The target is a DUF2262 domain-containing protein from Bacteroidota.

Target sequence: MGILDIFKKPTIIEDDFFGKLRFRKTNDSENSYFEGKGLFGPTGKEIEFIIKGKESGPELKQKEFYNWVQENYRELITRLTPLVEEEFGNWKESFKIKNFDKEFKLVGITIPRHCKTTMEWDISFDTIHDENHQVTVDFIGKEPQGVLIDG

Starting minibinder: MTLDELIELIRSVLRANGFTDVEYEFDEEDQVLEFRASNGEDDPAKRKVLELAWLLDEEGANAYVNVRNYPNPGRVERRVRRLIEKYRAQQ

Co-folded model of the target and the binder:
Amino acid sequence: MGILDIFKKPTIIEDDFFGKLRFRKTNDSENSYFEGKGLFGPTGKEIEFIIKGKESGPELKQKEFYNWVQENYRELITRLTPLVEEEFGNWKESFKIKNFDKEFKLVGITIPRHCKTTMEWDISFDTIHDENHQVTVDFIGKEPQGVLIDG
Amino acid sequence: MTLDELIELIRSVLRANGFTDVEYEFDEEDQVLEFRASNGEDDPAKRKVLELAWLLDEEGANAYVNVRNYPNPGRVERRVRRLIEKYRAQQ
Repeated sequence: MGILDIFKKPTIIEDDFFGKLRFRKTNDSENSYFEGKGLFGPTGKEIEFIIKGKESGPELKQKEFYNWVQENYRELITRLTPLVEEEFGNWKESFKIKNFDKEFKLVGITIPRHCKTTMEWDISFDTIHDENHQVTVDFIGKEPQGVLIDG
Repeated sequence: MTLDELIELIRSVLRANGFTDVEYEFDEEDQVLEFRASNGEDDPAKRKVLELAWLLDEEGANAYVNVRNYPNPGRVERRVRRLIEKYRAQQ
């Protein structure tokens, strides 16, 4: 199989809640996902979704989960702020976030396939502190578990 | 941003996500950039693999994603795609 043979037009669906989604079938159907974009209410900005799931499309519980994230966004930011400060402190001496919304821009969310109280999920931010780095915070429920800075 | 800089940024993303062994191939004629990443484990049960490919000269990121024992191919693919989009916009 030639390398160009694996480049196919993506499957596009129109979901009544998430809008236009692109399905990414992987070699392992358990790791398939949808990609999309949409408005994130608390910030008024567009973000990108990764919605874990199979060809049948997003489930009701995933739509409820996205609304839950929006409803709880301010609390989630309060909870994650100390972890981000600690992780950046390993890079820079004496790091404190003065205004989260000015310093970090939410750009992405991973919506878990199984949306329950112990669900594992994450959000990602661009930051003014380093334009080539993106900050991802992993969660179990409302509890931030760790911070990844890549780039 | 240069192509070499893009490649190094993508390598850094993959390493940050636990992929210690990263190889790439760029086909200049077809403008295909491919990464093959693993965590360096020989035991099939512990080995993690992520393979990603894009067409650098076309909008829409006609990527493929192959994965083994790794739960977040989408998040990594999204991150890499945004780097490629930034690169493409600067050409």

All structures here are modeled, so every effect on binding is a prediction rather than a measurement.

## Candidate 1

Binder N17, in helix 1, grazes target L148 and D150, while K86, in helix 2, hydrogen-bonds to target N132. What does N17K+K86Y do to binding?

Prediction: It impairs binding greatly. K17 forms a salt bridge with target D150, but binder R79 loses its own, and Y86 finds no steady partner. The lysine may merely displace an existing charge pair. The starting design remains the parent.

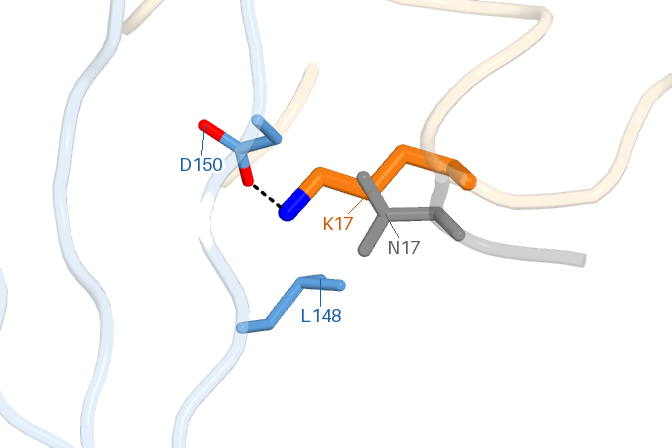
N17K beside target L148 and D150, with the old side chain gray, the new one orange and target residues blue. The close-ups each come from a single predicted structure, whose polar contacts are dashed; some don't hold up in repeat predictions, and the text doesn't count them.

## Candidate 2

Binder loop residue D30 rests against target L4, and A61, in strand 4, brushes target R22. What follows from D30E+A61R for target engagement?

Prediction: Probably no change in engagement. The longer E30 also reaches target I3, while R61 only skims target F7. These small changes seem to add little, and neither is kept.

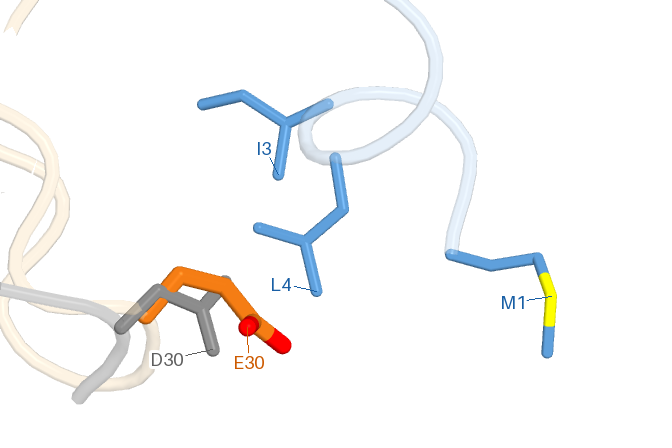
D30E with target M1, I3 and L4.

## Candidate 3

In binder strand 4, A61 lies lightly against target R22, and A63 against target F7 and R24. Is A61L+A63S a stronger binder?

Prediction: Yes, stronger. S63 hydrogen-bonds to target R24 through both backbone and side chain, whereas L61 makes no lasting contact. A small hydroxyl plausibly helps secure the strand, though the substitutions are not tested separately. This becomes the parent.

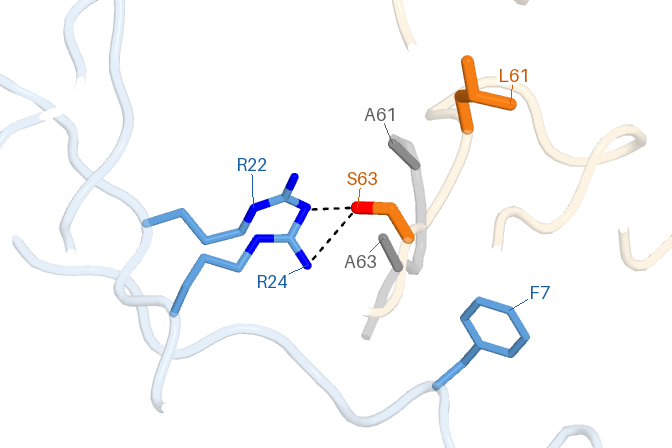
A61L+A63S with target F7, R22 and R24.

## Candidate 4

Binder A53, in strand 3, meets target F7, and V67, in strand 4, meets target T26. Is A53T+V67D going to bind worse?

Prediction: Yes, much worse. The binder shifts, T53 ends up near target G151, and D67 holds no steady contact. Helix 1 loses contacts with target D150 and G151. Added polarity may disfavor the original fit, and the parent stays.

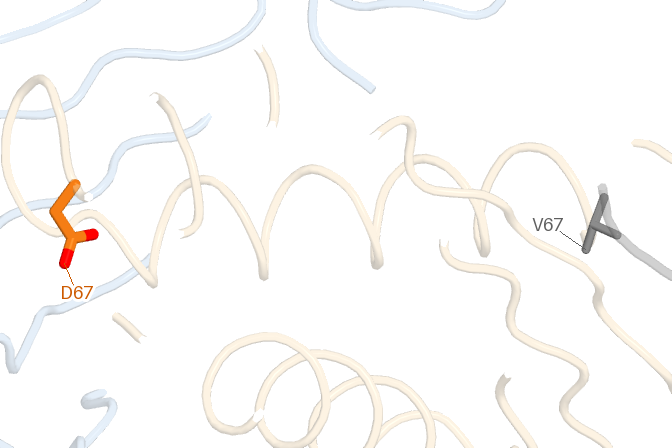
V67D, with the old binder laid onto the new pose and no target residue close enough to draw.

## Candidate 5

Binder V65 sits loosely by target R24, T26 and Y33, and V67 leans on target T26. With V65W+V67L, does binding drop?

Prediction: Yes, it drops sharply. L67 keeps target T26 and adds a backbone bond to target N27, but W65 only grazes N27, and binder S63 loses its backbone bond to target R24. Extra bulk may unseat the strand. Both are discarded.

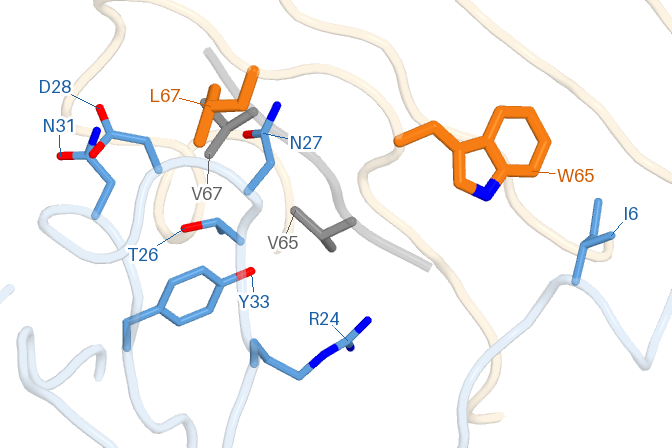
V65W+V67L near target R24, T26, N27 and Y33.

## Candidate 6

Binder W54, in strand 3, just reaches target F7, while Y64, in strand 4, lies against target I6 and F7. Good or bad for binding: W54F+Y64Q?

Prediction: Good. F54 still skims target F7, and Q64 keeps its contact there. Binder N62 gains a hydrogen bond to the backbone of target K8, and binder E77 one to target Y33. Smaller side chains may let the surfaces settle together. This is the new parent.

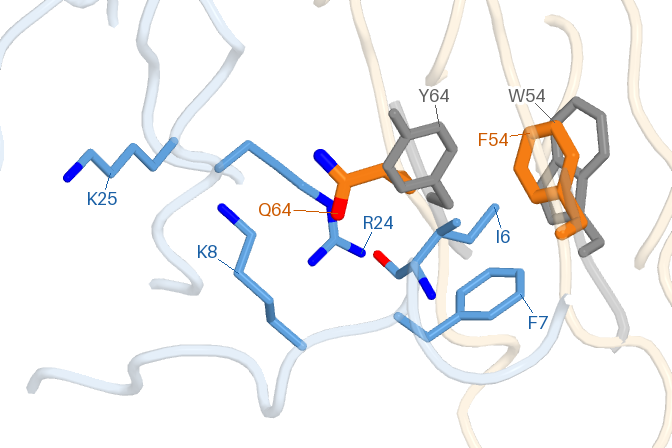
W54F+Y64Q with target I6, F7 and K8.

## Candidate 7

Binder V67 contacts target T26, N27 and N31. E77, in helix 2, forms a salt bridge with target R24 and a hydrogen bond with Y33, but sits near like-charged E35. How does V67Q+E77L affect binding?

Prediction: It impairs binding severely. Q67 adds a hydrogen bond to target T26, but L77 makes only faint contacts, and binder V65 and N66 lose theirs. A disturbed strand 4 may outweigh the new bond. Neither is kept.

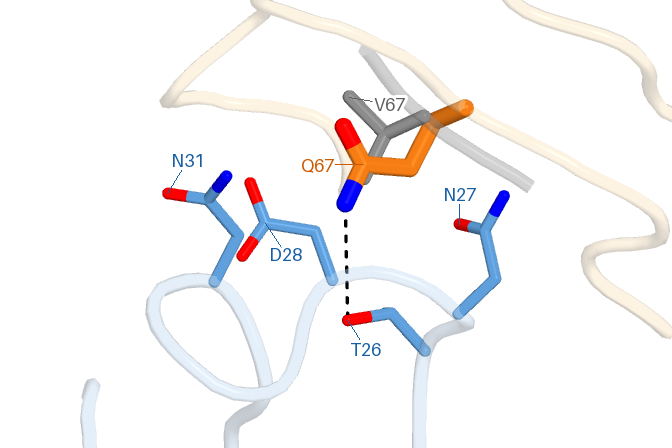
V67Q among target T26, N27, D28 and N31.

## Candidate 8

In binder helix 2, R79 pairs with target D150, touches Q134 and bonds to the N132 and D150 backbones. K86 hardly reaches target E131 and N132. What is the consequence of R79K+K86V for engagement?

Prediction: Probably no change in engagement. K79 retains the salt bridge and hydrogen-bonds to target T136, while V86 has no steady partner. Positive charge at 79 may be enough, and K86 seems dispensable here. The parent stands.

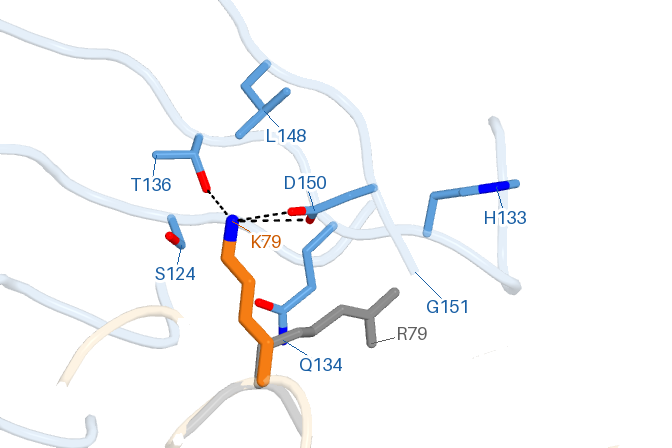
R79K with target Q134, T136 and D150.

## Candidate 9

Binder R75, in helix 2, pairs with target D122 and rests on T136. E77 bonds to target R24 and Y33. Does R75M+E77Y bind more strongly?

Prediction: No, it is far weaker. Y77 hydrogen-bonds to target R24 and touches E35, but M75 makes only glancing contacts. Neither uncharged residue can keep its predecessor's salt bridge, a likely cost. Both are dropped.

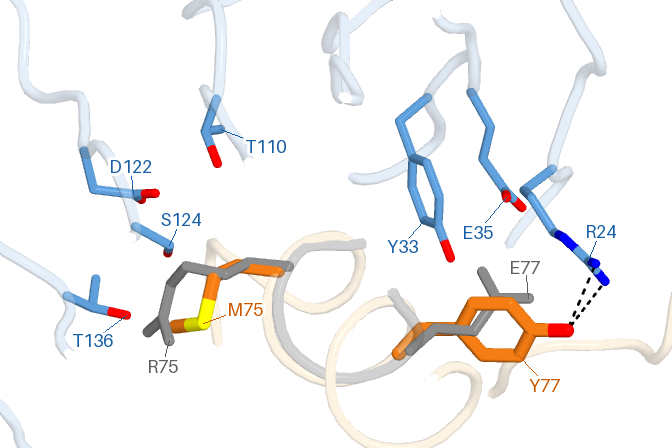
R75M+E77Y near target R24, E35, D122 and T136.

## Candidate 10

Binder N62, in strand 4, hydrogen-bonds to the backbone of target K8, and R75 pairs with target D122. Will N62Q+R75I bind worse?

Prediction: Yes, far worse. Q62 loses the bond and only brushes target F7. I75 touches target D122 without balancing its charge. Both nonpolar replacements at 75 accompany large losses, suggesting that the charge matters, although neither comes alone. The parent is unchanged.

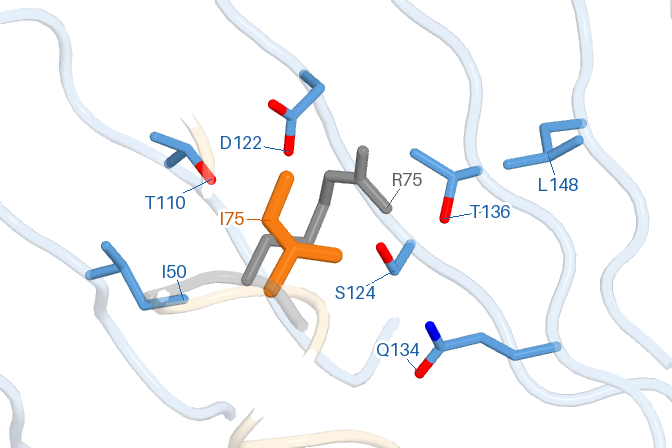
R75I near target D122, S124 and T136.

## Candidate 11

Binder V32, in strand 2, nestles against target I3 and F7. R82, in helix 2, bridges target E48 and D126 and touches V107. Does binding fall with V32E+R82K?

Prediction: Yes, it falls. E32 keeps only target F7, and K82 only target E48. Glutamate probably suits the oily patch poorly, while lysine lacks the broad guanidinium group that can span two acids. Neither carries forward.

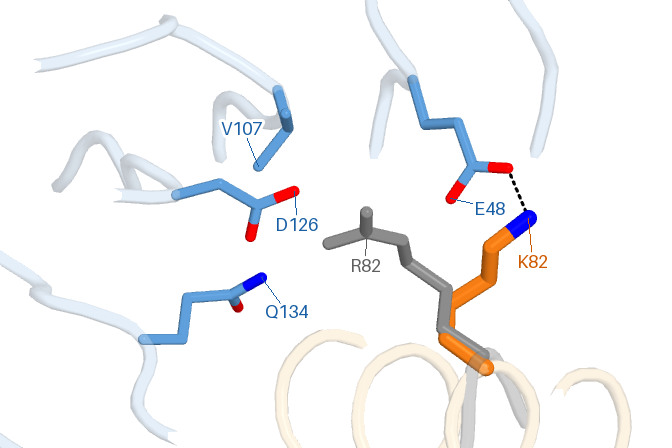
R82K with target E48, V107 and D126.

## Candidate 12

Binder S63 hydrogen-bonds to target R24, and G74, in helix 2, lies just within reach of target Y33 and I50. Is S63K+G74M good or bad for binding?

Prediction: Very bad. K63 trades target R24 for contact with F7, and M74 presses against target Y33, I50 and K52. The lost bond, or crowding where glycine left room, could explain the decline. The parent stays.

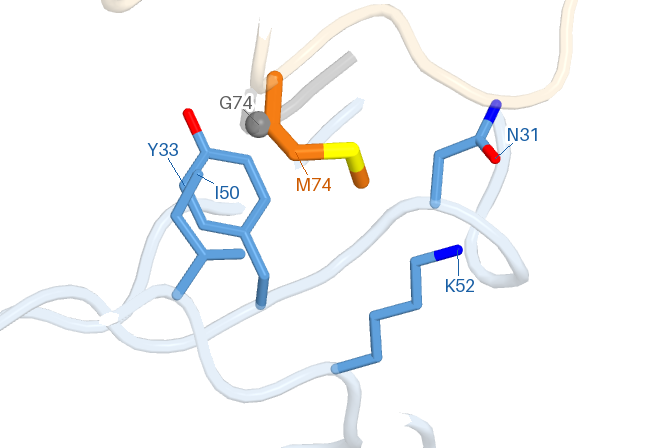
G74M beside target Y33, I50 and K52.

## Candidate 13

Binder N66, in strand 4, touches target N27. E77 bonds to target R24 and Y33, close to acidic E35. What does N66D+E77H do to binding?

Prediction: It enhances binding. D66 hydrogen-bonds to both the backbone and side chain of target N27, and binder N69 gains a backbone bond to target D28. H77 gives up the glutamate's bonds but also its repulsion from target E35. Since leucine and tyrosine remove that charge too, in candidates that fare poorly, relief alone is a doubtful explanation. This becomes the parent.

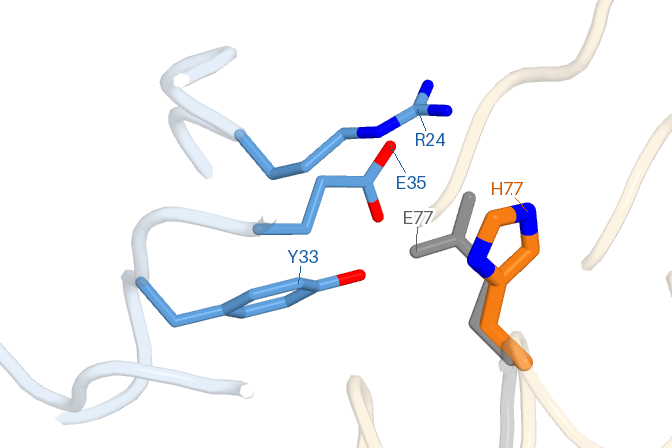
E77H with target R24, Y33 and E35.

## Candidate 14

Binder L55, in strand 3, fits against target L4 and F7, and V67 against target T26. What should L55F+V67K mean for engagement?

Prediction: Probably much weaker engagement. F55 retains only target F7, and K67 leaves target T26, scarcely reaching D28. Aspartate, leucine, glutamine and lysine at 67 all accompany large losses, hinting that compact valine fits best, though each has a partner substitution. Both changes are set aside.

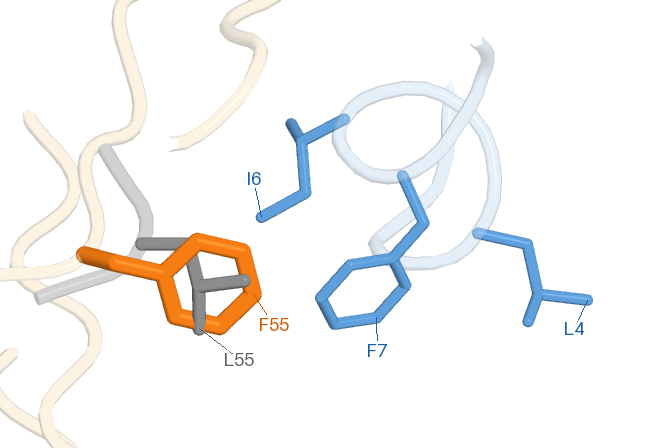
L55F by target L4, I6 and F7.

## Candidate 15

Binder L55 covers target L4 and F7, while G74 grazes target Y33 and I50. Is L55G+G74S the stronger binder?

Prediction: No, it is much weaker. G55 only skims target I6. S74 sits closer against target Y33 and I50, but binder D66 loses its hydrogen bonds to target N27. Removing leucine likely leaves a hydrophobic gap, and even serine may crowd position 74. The parent stands.

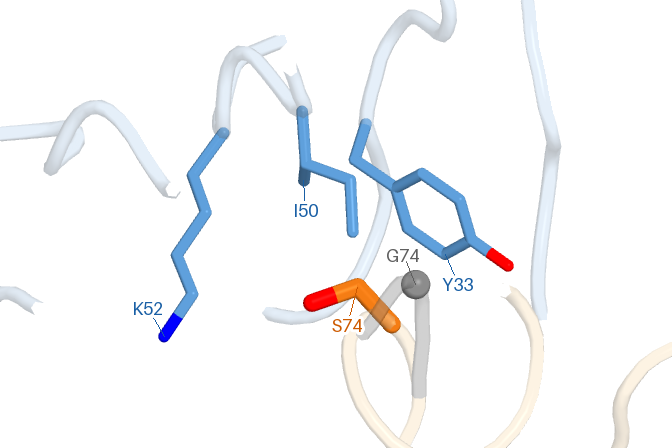
G74S with target Y33, I50 and K52.

## Candidate 16

Binder S63 hydrogen-bonds to target R24, and R81, in helix 2, pairs with target E48. Is S63A+R81K going to bind less well?

Prediction: Yes, far less well. A63 touches target F7 instead, with binder N62 taking over the bonds to target R24. K81 loses the salt bridge and only brushes target E35. Serine's hydroxyl and arginine's reach may both matter. Neither substitution is kept.

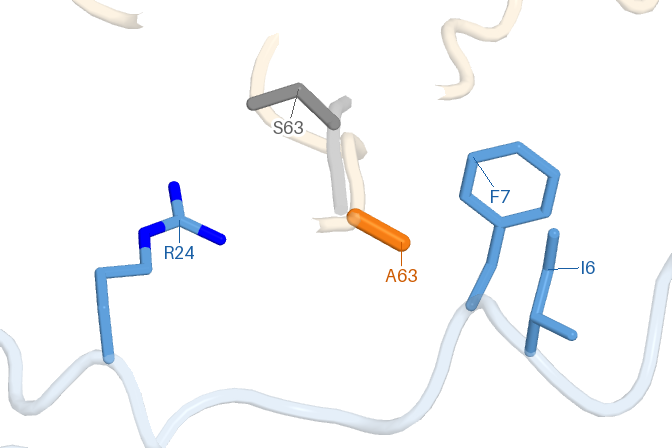
S63A near target I6, F7 and R24.

## Candidate 17

Binder F54 has a faint contact with target F7, and D66 hydrogen-bonds to target N27. Does binding drop with F54H+D66T?

Prediction: Yes, it drops steeply. H54 contacts the target much as before. T66 still touches target N27 but loses the hydrogen bonds, and binder N69 releases target D28. This suggests a role for the carboxylate, though histidine could also unsettle the binder. The parent remains.

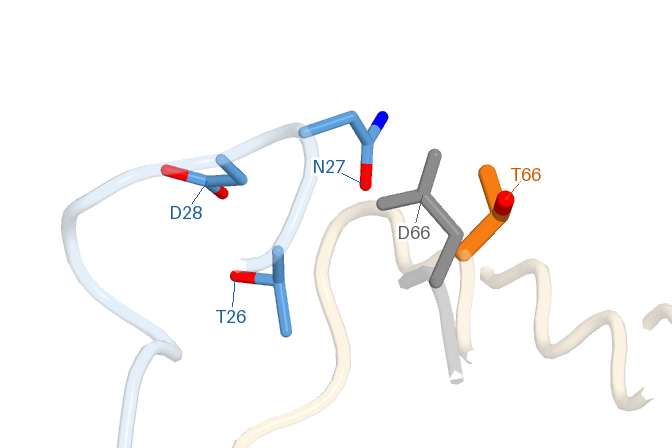
D66T beside target T26, N27 and D28.

## Candidate 18

Binder loop residue P71 bonds through its backbone to target K52, and H77 lightly meets target R24, Y33 and E35. Good or bad for binding: P71L+H77W?

Prediction: Decidedly bad. L71 keeps the backbone bond, and W77 hydrogen-bonds to target E35, while distant contacts with target I3, L4 and G151 disappear. The local contacts do not explain the loss, though proline's rigidity or tryptophan's bulk may matter. Both are discarded.

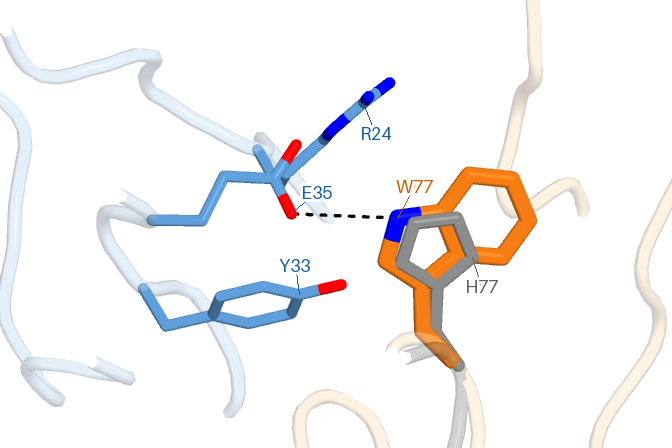
H77W with target R24, Y33 and E35.

## What the target wants

The best design is candidate 13, carrying W54F+A61L+A63S+Y64Q+N66D+E77H, and it is predicted to bind far better than the start.

Final sequence: MTLDELIELIRSVLRANGFTDVEYEFDEEDQVLEFRASNGEDDPAKRKVLELAFLLDEEGLNSQVDVRNYPNPGRVHRRVRRLIEKYRAQQ

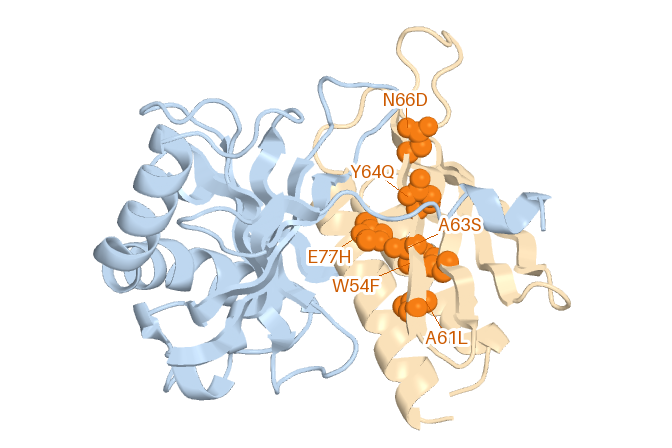
The final complex, with the target pale blue, the binder pale orange and side chains differing from the start as orange spheres.

Although every substitution is tested in a pair, the predictions favor three features. The first is nonpolar cover for target L4 and F7, supplied by binder V32, A53 and L55. The second is a closely fitted strand 4, with S63 hydrogen-bonding to target R24, Q64 to the target I6 backbone and D66 to target N27, and with V67 against target T26.

The third is positive charge along helix 2. Binder R75 meets target D122, R79 meets target D150, R81 meets target E48, and R82 spans target E48 and D126. Lysine appears tolerated at 79, but accompanies losses at 81 and 82.

The models favor keeping G74 and P71, and avoiding nonpolar residues at 75, charge at 32 and bulky aromatics at 65 or 77. A new contact appears to be worth little when the established ones come apart around it.